The target is a methyl-accepting transducer domain-containing protein from an Omnitrophica bacterium. Its binding site is a long, mostly helical surface where hydrophobic side chains lie among polar and charged ones.

Target sequence: MEKINKIVEGANLSAKGIQELKDSSKEIGDIVTTITSFVDQTNLLSLNAAIETARAGEAGRGFAVVAEEVRKLPDGSAHAAYRISQLVSKIISEIDKSVNLVISERQ

The starting design is an 88-residue minibinder that meets the target with two helices: NSQEVFNELLAELVELVAEFQTQQIKMKKLAKEFKKNSKNPKKIEKIVKKMVEVIKKQEKLLVKIEPIVVKMLQEAEDERQEAEKKKQ

A model of the two together, with the target as the first chain:
């Protein structure tokens, strides 16, 4: 009796767990999309700061190293953020398929 | 168990995303301080160096996040394939 109840609870938790993971994955997908926007914003803010520093004149020579770091970051960070966003979209799609298959069996 | 593995990966992802957001909050504060001190070369040098540190930390976090998300996709694909087998 208790052993059978734990098996049934395990199956229900798995189905509930899938739905909760789908909801969480969508929220995290939204967070990652927001983070890709933040990467773009960070790169723009840092580039603008580097440009204004260089325009402030010769006192800004030490910022050539900083400007070079800022220029390199958009290629790496933007590409990584894009790949992560694509992967999250696929995760959400796979979980949605699983949830729909499980829900269909119960109906 | 695929669902336990997925939940563990999700917890790791959430922690890394929270660190990423903390760095973004720091970047926004640095941008405000830059505007306030844009005519003081010594202050803007320090602020811009801190901005670079934030960018480097965010890049490292993205590098850590990507393989976690790859593993989460594999677990989700395995779960979907198992559900399709039961439908047959």
């Amino acid at each position: 009796m208790e052993k059978i109840n734990k098996i049934v609870e395990g199956a229900n938790l798995s189905a509930k767990g899938i739905q909760e993971l789908k909801d969480s994955s969508k929220e995290i997908g939204d967070i990652v999309t927001t983070i890709t926007s933040f990467v773009d914003q960070t790169n723009l803010l840092s580039l603008n700061a580097a440009i204004e520093t260089a325009r402030a004149g010769e006192a800004g020579r030490g910022f050539a190293v900083v400007a070079e770091e800022v220029r390199k970051l958009p290629d790496g960070s933007a590409h990584a953020a894009y790949r992560i966003s694509q992967l999250v979209s696929k995760i959400i799609s796979e979980i949605d398929k699983s949830v729909n298959l499980v829900i269909s069996e119960r109906q | 168990n695929s669902q336990e593995v997925f939940n563990e990966l999700l917890a790791e992802l959430v922690e890394l995303v929270a660190e990423f957001q903390t760095q973004q909050i720091k970047m926004k504060k640095l941008a405000k301080e830059f505007k306030k001190n844009s005519k003081n070369p010594k202050k803007i040098e320090k602020i811009v160096k801190k901005m670079v540190e934030v960018i480097k930390k965010q890049e490292k976090l993205l590098v850590k996040i990507e393989p976690i998300v790859v593993k989460m996709l594999q677990e989700a694909e395995d779960e979907r394939q198992e559900a399709e087998k039961k439908k047959q």

All structures and binding outcomes described here are computed, not measured.

## Step 1

Q: On binder helix 2, Glu45 touches target Phe63, Glu59 grazes Leu73 and Ser77, and Leu62 rests against Ser77, Ala80 and Ile84. What do E45W, E59V and L62M do?

A: They are predicted to be strongly deleterious and are dropped. No reliable binding arrangement emerges, so contacts cannot show which substitution is responsible.

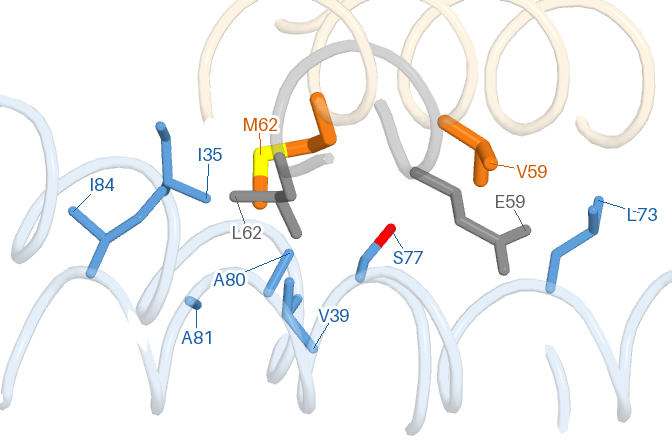
L62M and E59V, with old side chains gray, new ones orange, and target residues including Leu73, Ser77 and Ile84 blue. The close-ups each come from a single predicted structure, whose polar contacts are dashed; the description keeps to bonds found in a majority of the models.

## Step 2

Q: Binder Phe20 lies against target Ile35, Phe38 and Val39, while binder Ala83 meets Leu101. How do F20S and A83L fare?

A: The pair is predicted to be neutral and is not kept. Ser20 retains only target Phe38, while Leu83 reaches Ser98, Leu101 and Val102. Packing gained at one position may offset packing lost at the other.

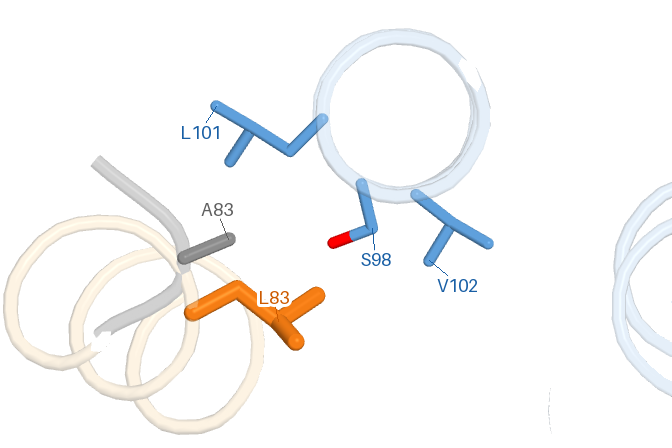
A83L beside target Ser98, Leu101 and Val102.

## Step 3

Q: Binder Asn7 brushes target Leu21, Val70 touches Leu87, and Glu77 sits against the like-charged Glu94. What follows from N7D, V70I and E77S?

A: Predicted binding is essentially unchanged, and the starting design stays. Ile70 keeps target Leu87, while Asp7 and Ser77 only skim Ser24 and Glu94, respectively. Relieving the charge repulsion appears to offer little in this combination.

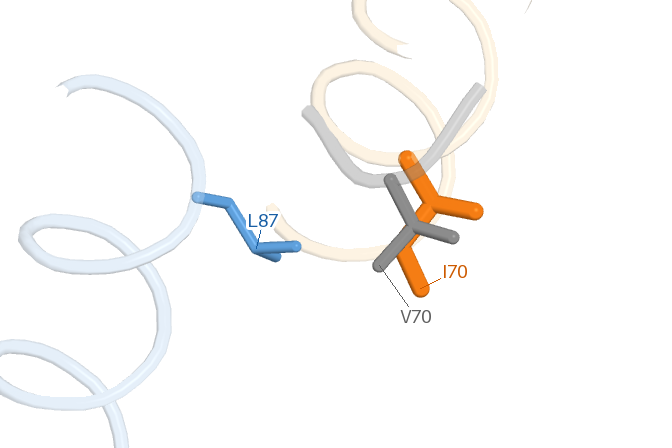
V70I beside target Leu87.

## Step 4

Q: Binder Glu66 forms a salt bridge with target Arg83 and touches Ile84; binder Ala83 meets Leu101. What is the effect of E66W and A83V?

A: They are predicted to impair binding severely and are discarded. The binder cannot be placed with confidence. Tryptophan cannot form the salt bridge, which is a plausible cause.

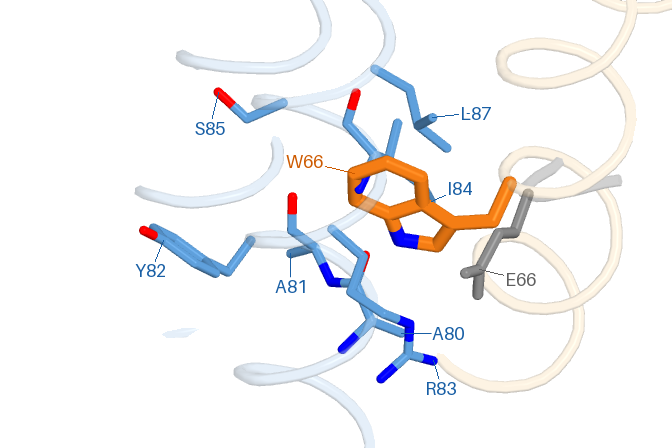
E66W laid onto the earlier design's pose, near target Arg83, Ile84 and Leu87.

## Step 5

Q: Binder Phe6 nestles against target Leu21 and Ile91, Ala31 meets Leu45, and Glu59 grazes Leu73 and Ser77. How does the design respond to F6Y, A31L and E59D?

A: This set is predicted to be highly deleterious and is dropped. Tyr6 and Asp59 hydrogen-bond to target Ser24 and Ser77, respectively, while Leu31 only brushes Leu44 and Asn48. Contacts with target Thr42 and Glu69 are lost elsewhere. The new hydrogen bonds may be poor compensation for the disturbed packing.

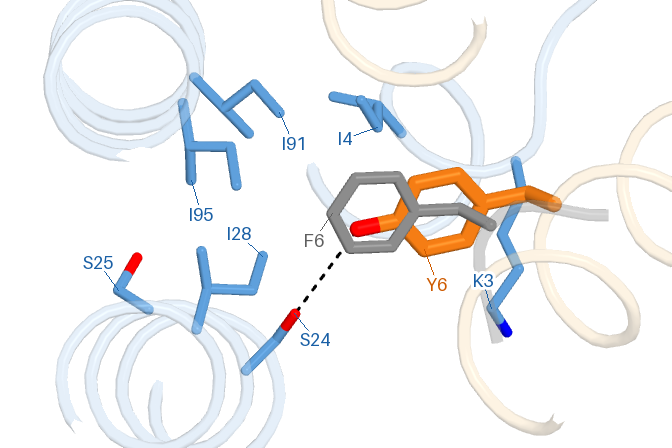
F6Y among target Ser24, Ile28 and Ile91.

## Step 6

Q: At opposite ends of binder helix 1, Phe6 touches target Leu21 and Ile91, and Phe34 touches Ala49 and Glu52. What happens with F6Q and F34W?

A: They are predicted to impair binding greatly, so neither is kept. Trp34 lies against target Leu45, Asn48 and Glu52, binder Ala31 loses Leu45, and Gln6 finds no stable partner. A polar amide may suit this hydrophobic patch poorly, although the bulky tryptophan could also contribute.

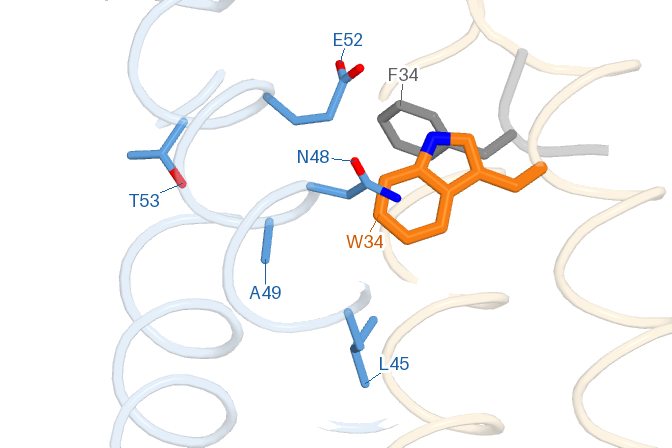
F34W near target Leu45, Asn48, Ala49 and Glu52.

## Step 7

Q: Binder Leu10 touches target Ile28, Ile55 meets Thr42 and Leu73, and Arg80 pairs with Glu94 while contacting Lys97 and Ser98. What do L10I, I55W and R80T bring?

A: The combination is predicted to be deleterious and is set aside. Ile10 keeps target Ile28, Trp55 adds Ser46 and Val70, and Thr80 hydrogen-bonds to Glu94. Losing arginine's salt bridge or accommodating tryptophan may cost more than the added contacts return.

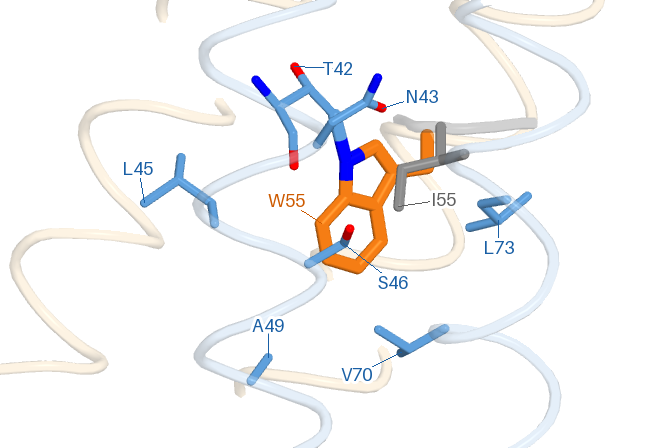
I55W among target Thr42, Ser46, Val70 and Leu73.

## Step 8

Q: Binder Phe6 contacts target Leu21 and Ile91, and Ala31 contacts Leu45. How do F6N and A31V perform?

A: The pair is predicted to be strongly deleterious and is rejected. No dependable complex is modelled. Another polar replacement for Phe6 is a reasonable suspect, but its effect cannot be separated from that of Val31.

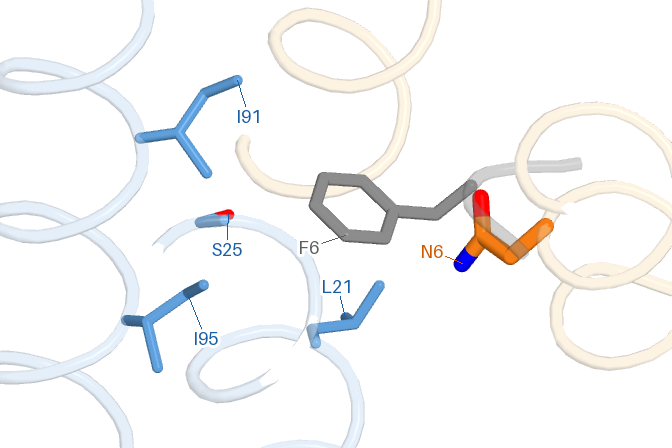
F6N near target Leu21, Ile91 and Ile95.

## Step 9

Q: Binder Val14, on helix 1, has no stable target partner, and Val52, on helix 2, skims target Val66, Glu69 and Val70. What comes of V14R and V52A?

A: They are predicted to improve binding, and both enter the best design so far. Arg14 forms a salt bridge with target Glu27, and Ala52 lightly touches Val70 and Leu73. Binder Val48 and Ile55 gain target Val70 and Pro74, respectively, although binder Lys56 loses its bridge to Glu69. The new charge pair may help, and the smaller alanine may let helix 2 settle closer.

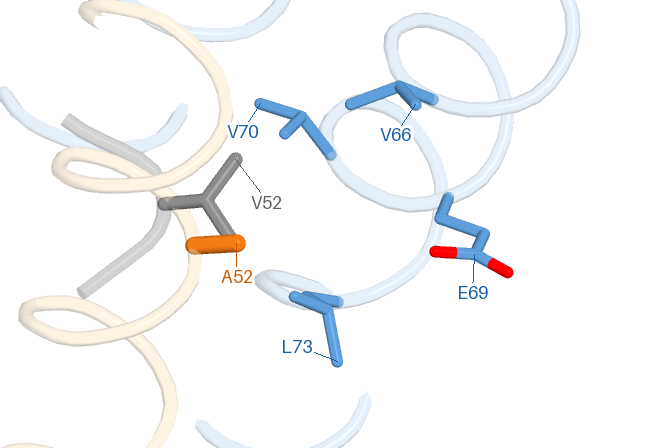
V52A beside target Val66, Glu69, Val70 and Leu73.

## Step 10

Q: Binder Gln3 hydrogen-bonds to target Glu20, Gln21 touches Thr34 and Phe38, and Ile55 meets Thr42, Leu73 and Pro74. What do Q3V, Q21E and I55Q do?

A: They are predicted to be neutral and are not adopted. Val3 contacts target Gly17 and Leu21, and Glu21 keeps Phe38. Gln55 gives up target Pro74 but hydrogen-bonds to Asn43 and Ser46, which may explain why a polar residue is tolerated here.

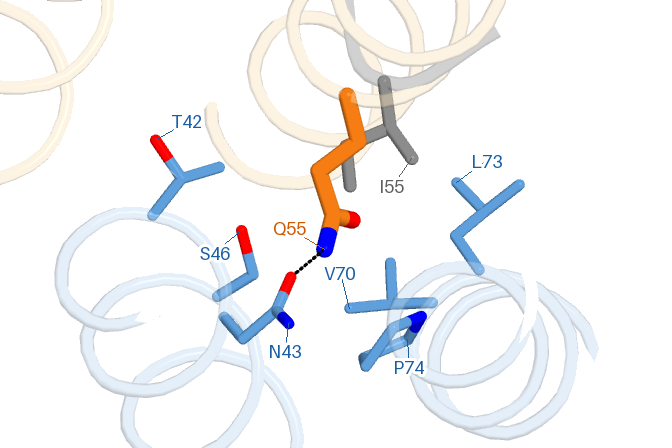
I55Q among target Thr42, Asn43, Ser46 and Leu73.

## Step 11

Q: What if only Q3V and I55Q are made, changing the binder residues that face target Glu20 and the Thr42, Leu73 and Pro74 patch?

A: Again the prediction is neutral, and the best design so far stands. Val3 meets target Gly17 and Leu21, and Gln55 hydrogen-bonds to Ser46. Comparison with step 10 suggests that Q21E matters little.

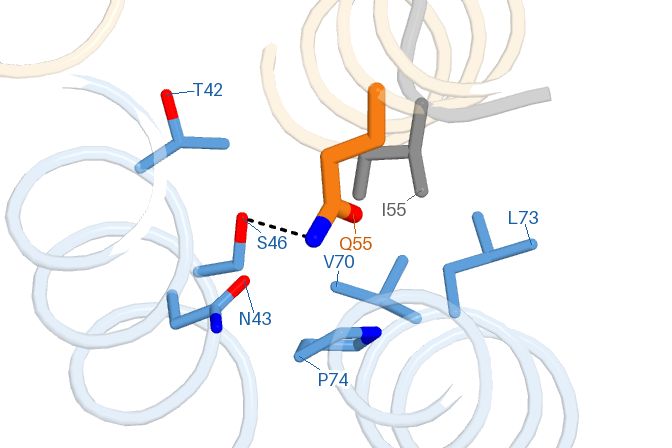
I55Q near target Ser46, Leu73 and Pro74.

## Step 12

Q: Binder Phe6 now touches target Ile28 and Ile91, Phe20 meets Phe38, and Leu62 contacts Ser77, Ala80 and Ile84. How do F6L, F20L and L62V fare?

A: Predicted binding stays about level, and none is kept. Leu20 touches target Ile35, Val62 retains Ala80, and Leu6 has no lasting contact. Lost Phe6 packing alone therefore seems insufficient to explain the earlier setbacks; polarity or the accompanying substitutions may matter more.

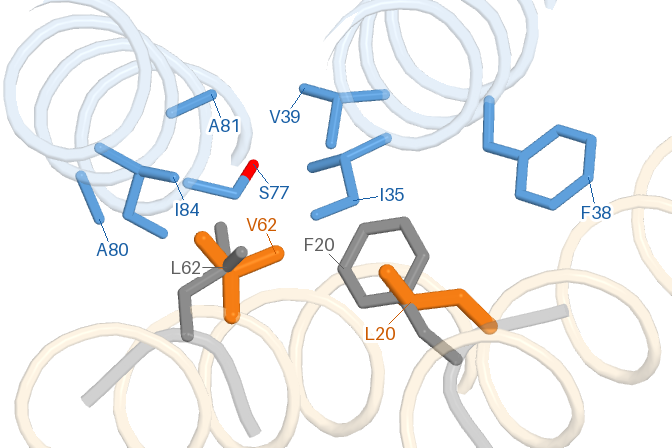
L62V and F20L near target Ile35, Phe38, Ala80 and Ile84.

## Step 13

Q: Binder Ala31, Glu45 and Glu59 rest against target Leu45, Phe63 and Gly76, respectively. What results from A31W, E45M and E59L?

A: The set is predicted to be neutral and is not carried forward. Those contacts persist, Trp31 adds target Asn48 and Ala49, and Met45 adds Val66. Packing lost at target Gln41 and Pro74 may cancel the gains. Bulk at binder position 31 is thus an unlikely explanation for steps 5 and 8.

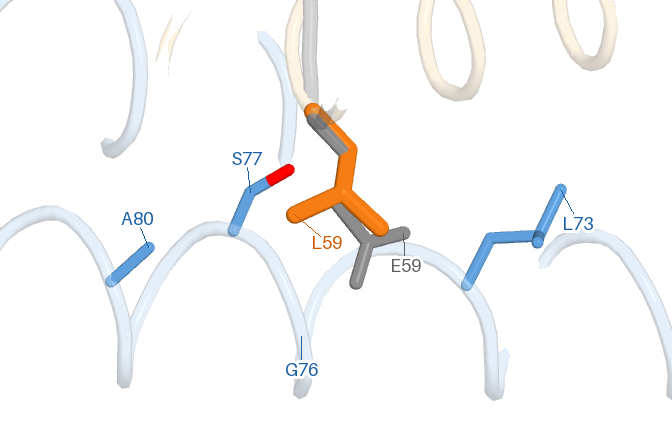
E59L beside target Leu73, Gly76 and Ser77.

## Step 14

Q: Binder Phe20 touches target Phe38, while Glu66 pairs with Arg83 and contacts Ile84. What happens with F20L and E66W?

A: They are predicted to impair binding severely and are dropped. The binder docks differently, with Trp66 against target Phe38, Gln41, Thr42 and Leu45, and Leu20 grazing Leu73. Since F20L is tolerated in step 12, E66W is the likelier cause, echoing step 4.

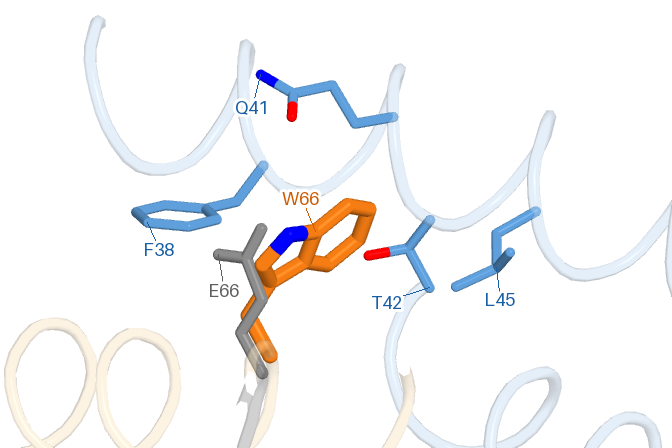
E66W with the old binder laid onto the new pose, near target Phe38, Gln41, Thr42 and Leu45.

## Step 15

Q: Binder Gln24 touches target Phe38 and hydrogen-bonds to Gln41 and Thr42; binder Lys87 meets Leu101. What is the effect of Q24M and K87N?

A: The pair is predicted to be neutral and is left out. Met24 lies against target Phe38 and Gln41, and Asn87 hydrogen-bonds to the Leu101 backbone. The hydrogen bonds of Gln24 appear replaceable when packing is preserved.

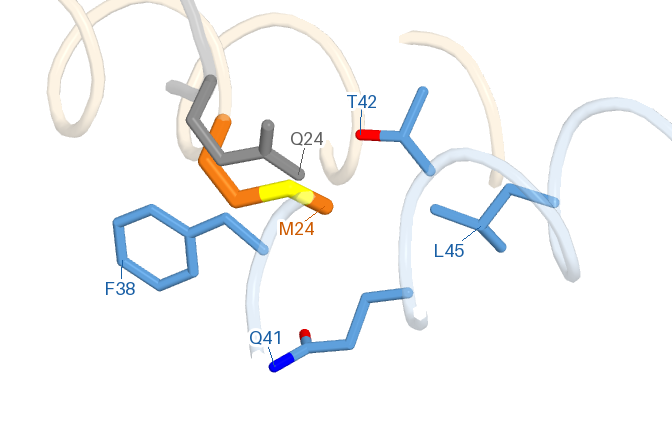
Q24M beside target Phe38, Gln41 and Thr42.

## Step 16

Q: Binder Gln24 engages target Phe38, Gln41 and Thr42, Phe34 touches Ala49 and Glu52, and Lys49 meets Val66. What follows from Q24H, F34L and K49L?

A: Together they are predicted to be beneficial and join the best design so far. His24 lies against target Phe38 and Gln41 and keeps the hydrogen bond to Gln41. Leu34 retains target Ala49 and Glu52, while binder Leu49 has no stable partner. Histidine may usefully combine ring packing with hydrogen bonding, and the leucines may support the helices, but the contacts do not settle the credit.

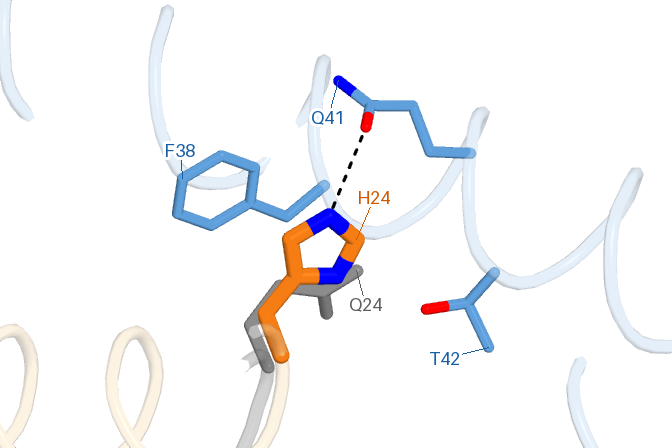
Q24H beside target Phe38, Gln41 and Thr42.

## Step 17

Q: Binder Val48 touches target Val70, Leu62 sits among Ile35, Ser77, Ala80 and Ile84, and Glu66 pairs with Arg83. How do V48I, L62V and E66M fare?

A: They are predicted to be strongly deleterious and are discarded. The binder shifts, bringing Ile48 to target Leu21, Val62 to Phe38, and Met66 to Phe38 and Gln41. With L62V tolerated in step 12, the lost salt bridge is again a likely cause, though V48I is never tested separately.

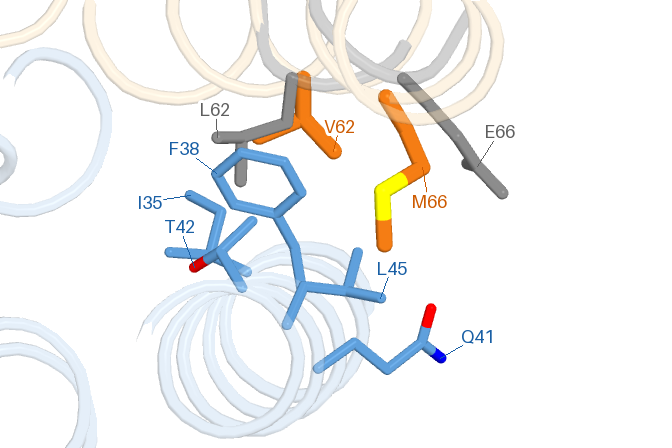
L62V and E66M with the old binder laid onto the new pose, near target Ile35, Phe38 and Gln41.

## What the target wants

The best design overall carries V14R, Q24H, F34L, K49L and V52A. It has a confidently modelled interface and is predicted to bind far better than the start.

Final sequence: NSQEVFNELLAELRELVAEFQTQHIKMKKLAKELKKNSKNPKKIEKIVLKMAEVIKKQEKLLVKIEPIVVKMLQEAEDERQEAEKKKQ

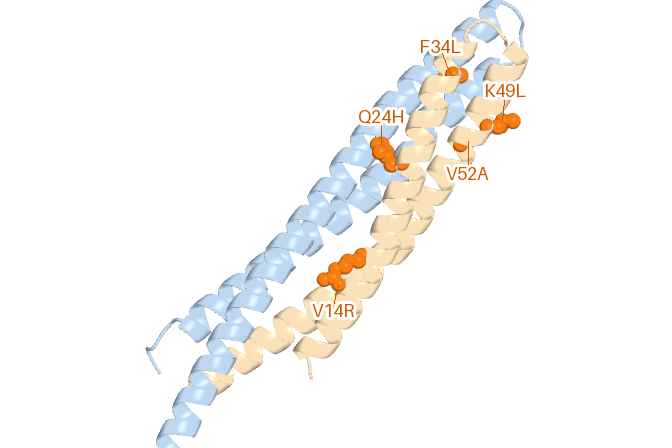
The whole final complex, with the target pale blue, the binder pale orange, and side chains that differ from the start as orange spheres.

The predictions favor a long hydrophobic face: binder Phe6 against target Ile28 and Ile91, Ile55 against Thr42, Leu73 and Pro74, and Leu62 against Ile35, Ala80 and Ile84. Complementary charges accompany it, pairing binder Glu66, Arg14 and Arg80 with target Arg83, Glu27 and Glu94, respectively. Also favored, though only as parts of combinations, are a small binder residue at 52, histidine at 24 and leucines at 34 and 49.

The predictions argue most consistently against replacing binder Glu66 with a hydrophobic residue or placing a polar group at position 6. Binder position 20 tolerates smaller side chains, and position 55 accepts glutamine. Tryptophan at binder position 34, 45 or 55 appears only in deleterious combinations, so added bulk is no dependable route to better predicted binding.